# Editing a minibinder against Fervidobacterium nodosum acylphosphatase

A tryptophan in a loop is the most distinctive residue of this site on the target, the acylphosphatase of Fervidobacterium nodosum. Nearby lie a strand tyrosine and a stretch rich in glycine and valine. All structures and outcomes described here come from computation, not measurement.

Target sequence: MLEVWKKWNVRGVVQGVGFRHFVKNVARAIGVRGYVKNEDDGSVTIVAGGNDEQIKELFRRIMEGNGWSYISDYDEIDLPKQEYKDFHVEF

Starting minibinder, 63 residues: DARRKRRELLDMVAAAPVEMGSPEAEAFRARFARLYGAEVDDAELERLIRIFRRRLRDGPPPD

Initially, binder Ile51 and Arg54 in helix 3 and Pro61 in the C-terminal loop rest against target Trp68. Binder Phe32, Val40, Glu44, Arg47 and Leu48 surround target Tyr70, while binder Tyr36 and Phe52 meet target Val13. Each new design is made from, and compared with, the working design, meaning the best so far. All edits are to the binder.

## Met20Glu

Met20Glu is predicted to be neutral and is not kept. Neither side chain at this loop position makes lasting contact with the target. Elsewhere, binder Arg47 loses its hydrogen bond to the backbone of target Ser69, at no evident cost.

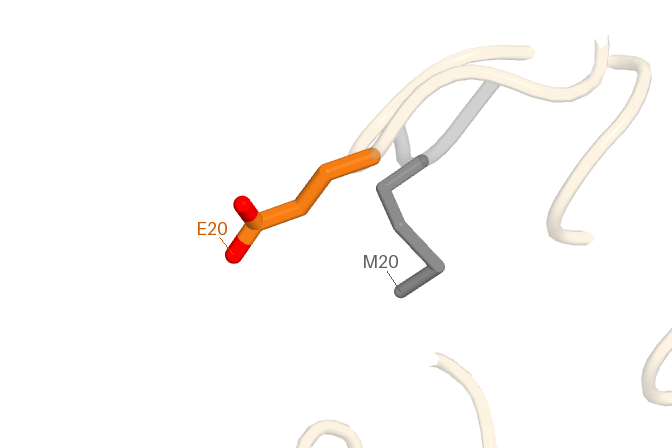
Met20Glu is shown with the old side chain gray and the new one orange; target residues, blue in the close-ups, are too distant to appear here. In every panel, a dashed line is a polar contact in that particular model; the text follows the consensus of the predictions, so the two can differ.

## Met20Glu and Glu44Gln

Pairing Met20Glu with Glu44Gln leaves predicted binding about the same, so the starting design stays. In helix 3, Gln44 retains the hydrogen bond to target Tyr70 but no longer packs against it. The bond between binder Arg47 and target Ser69 is again absent.

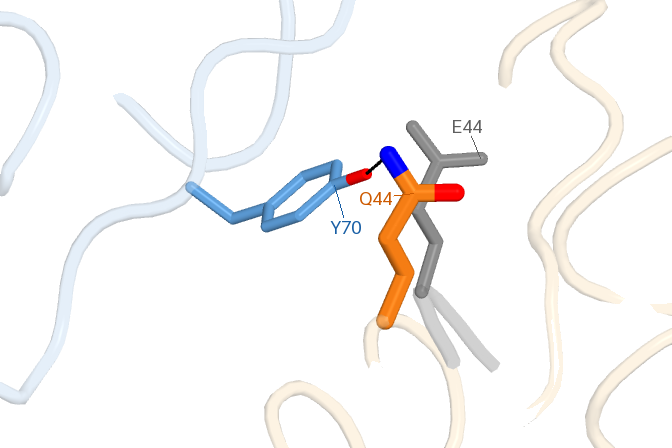
Glu44Gln is shown beside target Tyr70.

## Tyr36Phe and Phe52Leu

With Tyr36Phe and Phe52Leu, the design comes out behind in the prediction and is dropped. Originally, Tyr36 in helix 2 lies against target Gly12 and Val13, and Phe52 in helix 3 also meets that valine. The edited binder cannot be placed reliably, so its contacts are unknown, and neither edit can be blamed individually.

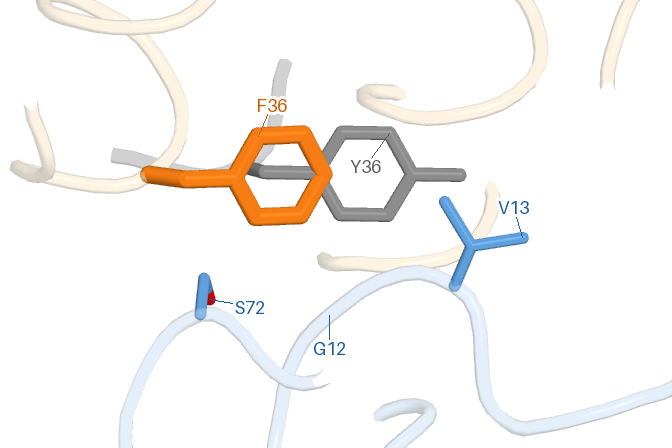
Tyr36Phe is shown with target Gly12, Val13 and Ser72.

## Ile51Val

Ile51Val gives a poorer predicted binder and is set aside. Valine is one carbon smaller than the isoleucine that sits against target Trp68, so it may cover the ring less well. The modelled complex is too uncertain to confirm this.

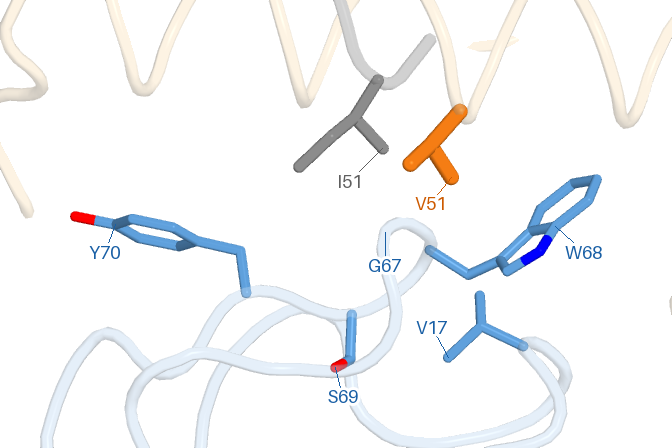
Ile51Val appears with target Val17 and Gly67 through Tyr70.

## Asp41Asn and Arg55Ile

The design carrying Asp41Asn and Arg55Ile is expected to be a much stronger binder and becomes the working design. Binder loop position 41 has no persistent target contact before or after. In helix 3, Arg55 had hydrogen-bonded to the backbone of target Gly16, whereas Ile55 lies against target Trp68.

A branched hydrocarbon suits the broad indole ring and costs less to remove from water than a charged arginine. This is a plausible source of the gain, although the two edits are not tested separately.

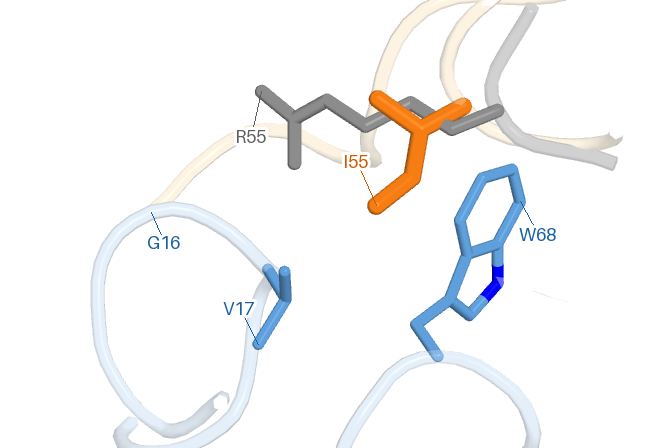
Arg55Ile is shown with target Gly16, Val17 and Trp68.

## Glu19Asp and Tyr36Phe

Together, Glu19Asp and Tyr36Phe are predicted to destabilize the complex, and neither is kept. Binder loop position 19 does not steadily engage the target with either acid. Binder Phe36 still meets target Gly12 but loses the contact that tyrosine made with target Val13, which may contribute to the decline.

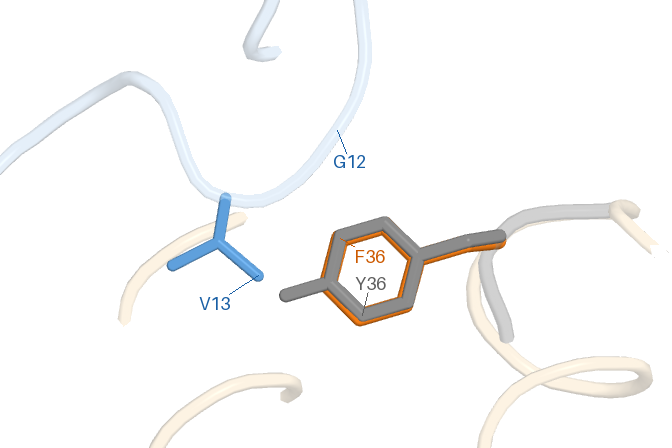
Tyr36Phe appears beside target Gly12 and Val13.

## Ile51Val with Asn41 and Ile55 in place

In this background, Ile51Val is predicted to be deleterious and is discarded. Binder Val51 still touches target Trp68, and binder Phe32 gains contact with target Val13, but binder Arg47 loses its hydrogen bond to the backbone of target Glu64. The smaller side chain may let helix 3 settle differently.

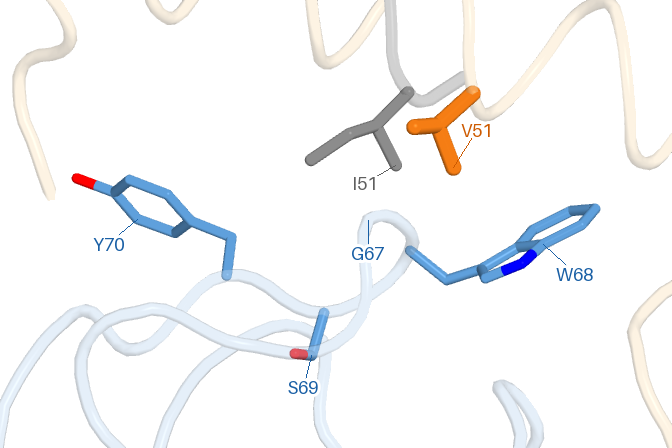
Ile51Val is shown with target Gly67, Trp68, Ser69 and Tyr70.

## Tyr36Phe

On its own, Tyr36Phe yields a poorer predicted binder, so tyrosine stays. Both rings lie against target Gly12 and Val13, and the contacts do not explain the difference. The hydroxyl group appears to matter, even though no hydrogen bond from it to the target is seen.

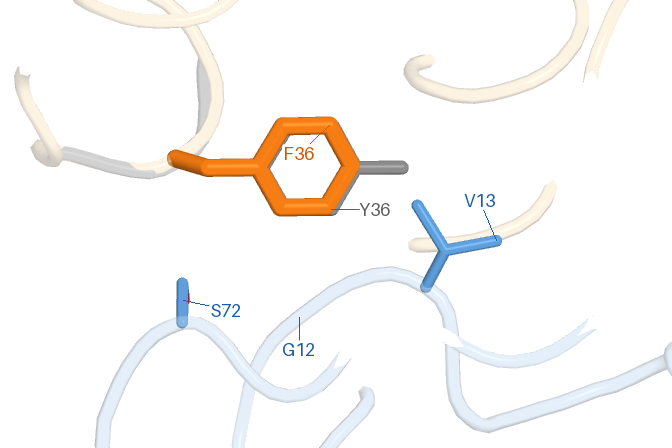
Tyr36Phe is drawn with target Gly12, Val13 and Ser72.

## Glu44Thr

The Glu44Thr design comes out behind in the prediction and is not retained. Threonine stays against target Tyr70 but lacks glutamate's hydrogen bond to it. New contacts from binder Ala2 to target Gln15 and from binder Phe32 to target Val13 do not compensate. Threonine is short and branches close to the backbone, which may limit its reach and suit helix 3 poorly.

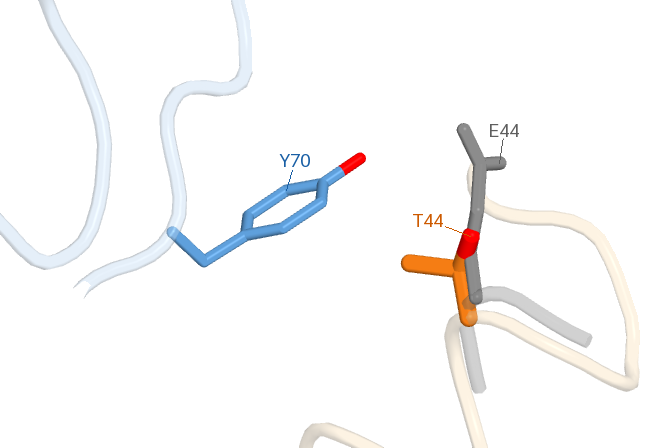
Glu44Thr is shown beside target Tyr70.

## Glu44Gln

Glu44Gln is predicted to be beneficial and joins the working design. Glutamine also rests on target Tyr70 without a hydrogen bond, so losing that bond is unlikely to explain the threonine result by itself. Glutamine keeps glutamate's length and suitability for a helix while shedding its charge, which may help beside an aromatic ring. The same edit was neutral alongside Met20Glu in the starting design, so the benefit seems to depend on context.

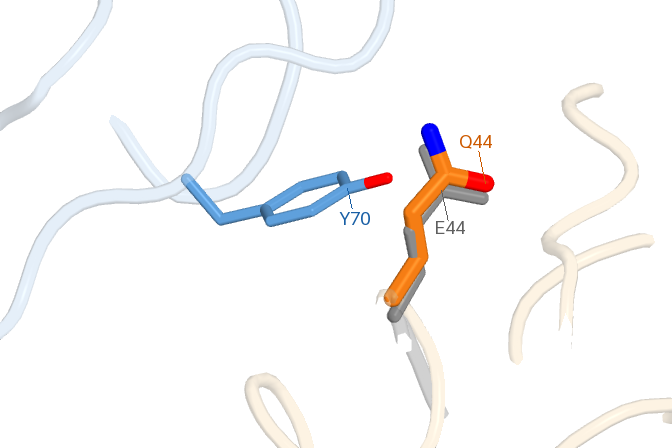
Glu44Gln is drawn with target Tyr70.

## Ile51Val with Asn41, Gln44 and Ile55 in place

Here Ile51Val is predicted to destabilize the complex greatly, and isoleucine is retained. Valine still reaches target Trp68, so the contacts alone do not account for so large a drop. Its poorer showing in all three backgrounds suggests that the fit depends on isoleucine's extra bulk.

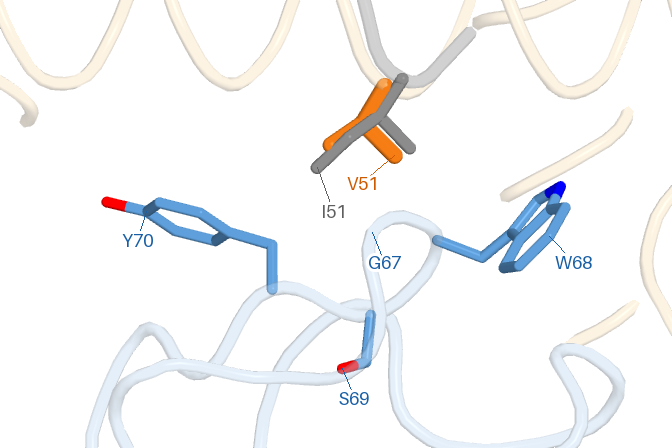
Ile51Val appears with target Gly67 through Tyr70.

## Arg47Glu and Arg54Leu

Combining Arg47Glu and Arg54Leu makes a far poorer predicted binder, which is discarded. In helix 3, Glu47 still lies against target Tyr70 but loses arginine's hydrogen bond to the backbone of target Glu64. Binder Leu54 keeps the contact with target Trp68.

A carboxylate cannot donate a hydrogen bond to a backbone carbonyl, and it may be repelled by the target's glutamate. Removing Arg54 could also contribute, since the edits are only tested together.

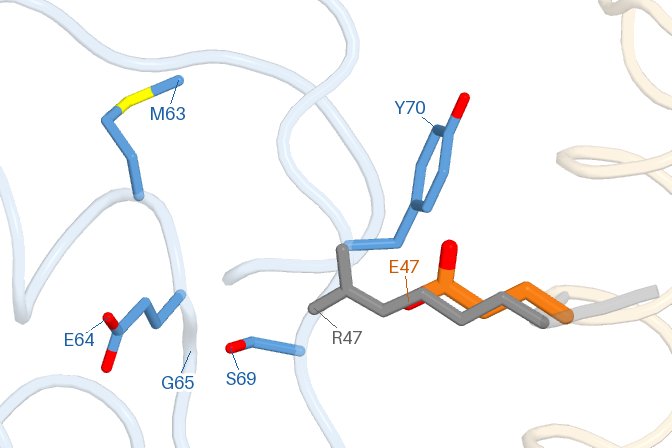
Arg47Glu is shown with target Met63, Glu64, Gly65, Ser69 and Tyr70.

## Arg6Ile

Arg6Ile is predicted to stabilize the complex and is carried forward. By this stage, Arg6 in helix 1 hydrogen-bonds to the backbone of target Gly16. Isoleucine gives up that bond and only grazes target Val13, Gln15, Gly16 and Val17.

Elsewhere, binder Phe32 gains contact with target Val13, and the backbone of binder Gly59 forms a hydrogen bond with target Trp68. The benefit may therefore be indirect, with a compact nonpolar side chain allowing other parts of the binder to seat better.

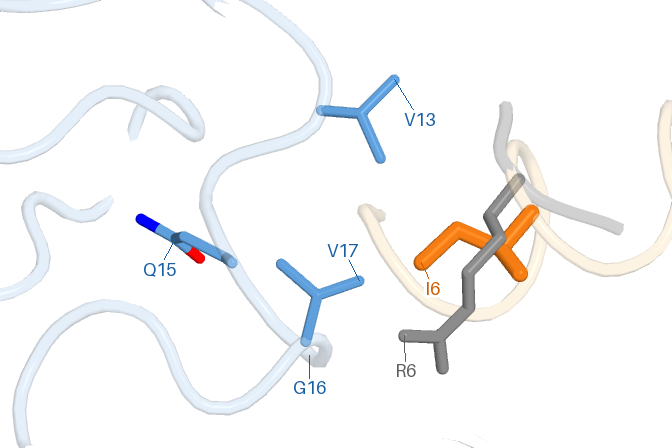
Arg6Ile is shown with target Val13, Gln15, Gly16 and Val17.

## Ile6Thr and Pro61Lys

With Ile6Thr and Pro61Lys, the design is expected to be a much weaker binder and is dropped. Binder Thr6 loses isoleucine's light contacts. Binder Lys61 keeps proline's contact with target Trp68, adds one with target Val17, and forms backbone-to-backbone hydrogen bonds with target Gly16, Val17 and Gly18. Binder Asp58 newly meets target Trp68, and binder Asp63 engages target Gln15 and Val17.

However, binder Phe32 and Tyr36 both leave target Val13, and binder Gly59 loses its bond to target Trp68. These losses, perhaps with a more flexible loop, seem to outweigh the additions, though neither edit is isolated.

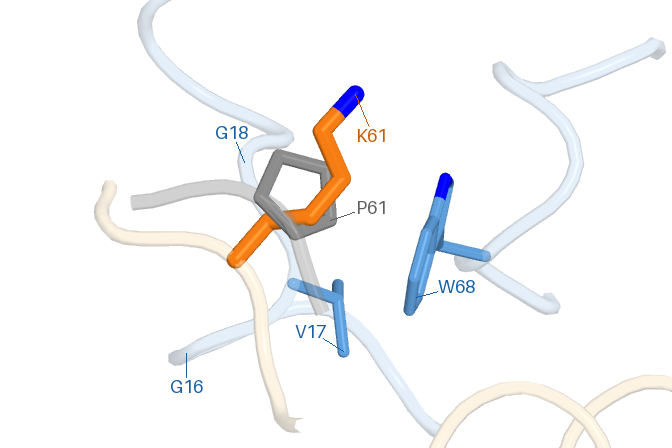
Pro61Lys is shown with target Gly16, Val17, Gly18 and Trp68.

## Asp63Ile

Asp63Ile is predicted to be deleterious and is not adopted. The binder's terminal aspartate rests on target Gly16, hydrogen-bonds to its backbone and forms a salt bridge with target Arg20. Isoleucine merely brushes target His21. Backbone amides and an arginine make a natural site for a negative charge, which probably explains the preference.

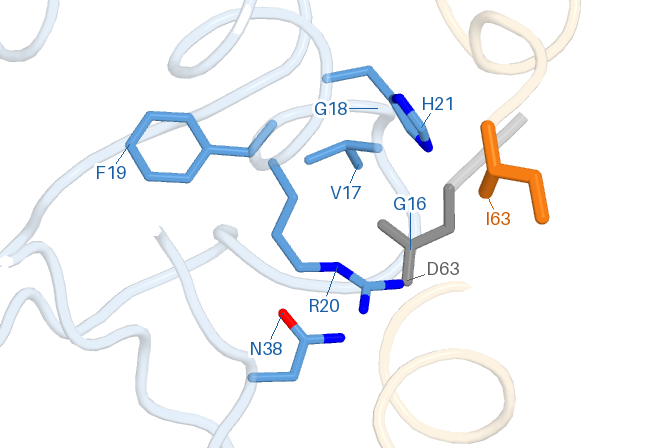
Asp63Ile appears with target Gly16 through His21 and Asn38.

## Ala2Asn

The Ala2Asn design comes out behind in the prediction, so alanine stays. In helix 1, packing against target Gln15 gives way to a hydrogen bond with that residue's backbone. The new bond may not repay the cost of stripping water from the asparagine amide.

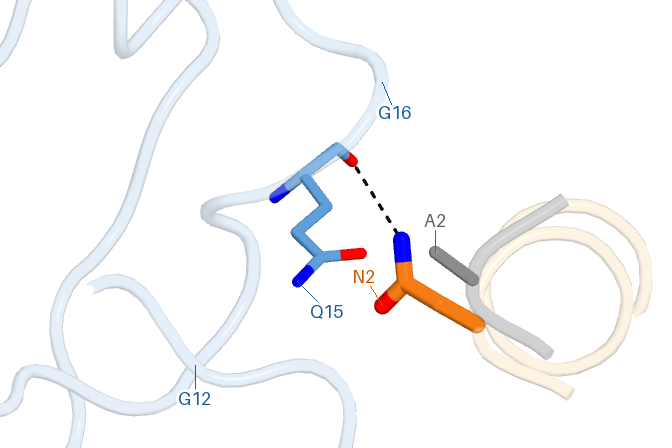
Ala2Asn is shown with target Gly12, Gln15 and Gly16.

## Gly59Glu

Gly59Glu is predicted to be strongly deleterious and is rejected. The backbone hydrogen bond to target Trp68 disappears, and glutamate scarcely reaches that residue. Binder Asp58 and Pro60 now touch the tryptophan, and binder Gln44 bonds to target Tyr70, but binder Ala2 and Arg47 lose their packing against target Gln15 and Tyr70, respectively. Glycine can adopt backbone angles that other residues resist, so it may permit the loop shape that the lost hydrogen bond requires.

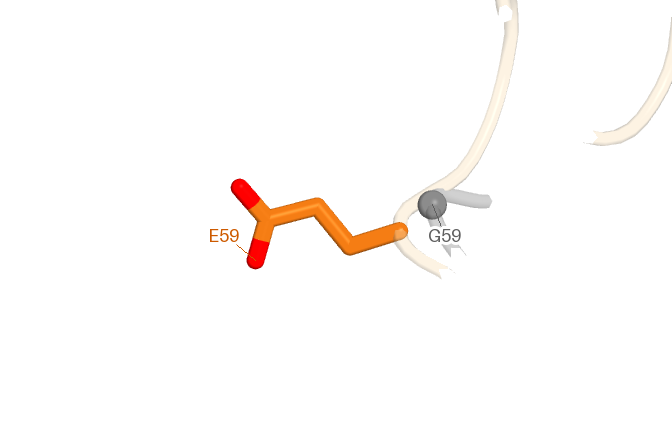
Gly59Glu is shown with no target residue near enough to be drawn.

## Pro60Ile

Pro60Ile is expected to give a weaker binder and is not kept. Both side chains lie against target Val17, but binder Asp63 loses its packing and hydrogen bond with target Gly16. The rigid proline may help direct the end of the chain toward the target.

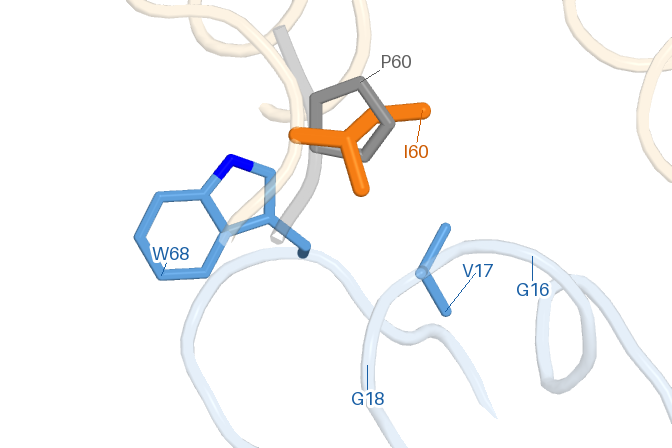
Pro60Ile is shown with target Gly16, Val17, Gly18 and Trp68.

## Arg6Ile, Asp41Asn, Glu44Gln and Arg55Ile combined

The best design overall carries Arg6Ile, Asp41Asn, Glu44Gln and Arg55Ile. It is a far better predicted binder than the starting design, and its interface is modelled with confidence.

Final sequence: DARRKIRELLDMVAAAPVEMGSPEAEAFRARFARLYGAEVNDAQLERLIRIFRRILRDGPPPD

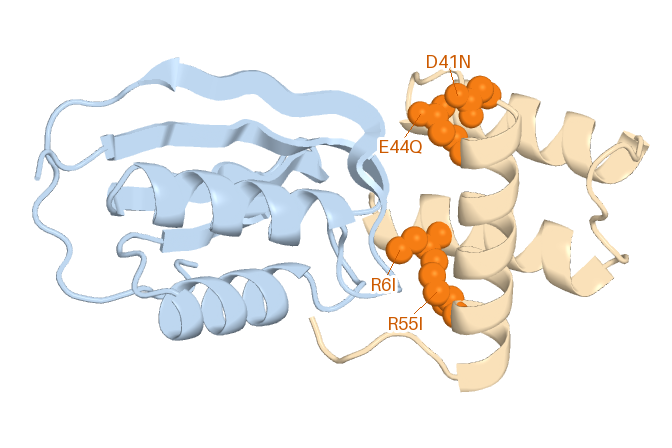
The final complex is shown with the target pale blue, the binder pale orange and the side chains that differ from the start as orange spheres.

## What this target wants from a binder

The predictions favor nonpolar cover for target Trp68, supplied by binder Ile51 and Ile55 alongside Arg54 and Pro61. At target Tyr70, they favor a long, neutral glutamine at binder position 44, accompanied by Phe32, Leu48 and Arg47, which also bonds to the target backbone. Target Val13 is met by the binder's aromatic Phe32, Tyr36 and Phe52.

In binder helix 1, the predictions prefer alanine at position 2 and isoleucine at 6. In the binder's terminal loop, they favor Gly59 and Pro60, probably for their backbone shapes, and an acidic Asp63 facing target Arg20.

They disfavor shrinking binder Ile51 to valine, removing the Tyr36 hydroxyl, placing threonine at 44, and the paired edits Arg47Glu with Arg54Leu and Ile6Thr with Pro61Lys. Added hydrogen bonds are no guarantee of better predicted binding, particularly when they displace existing packing.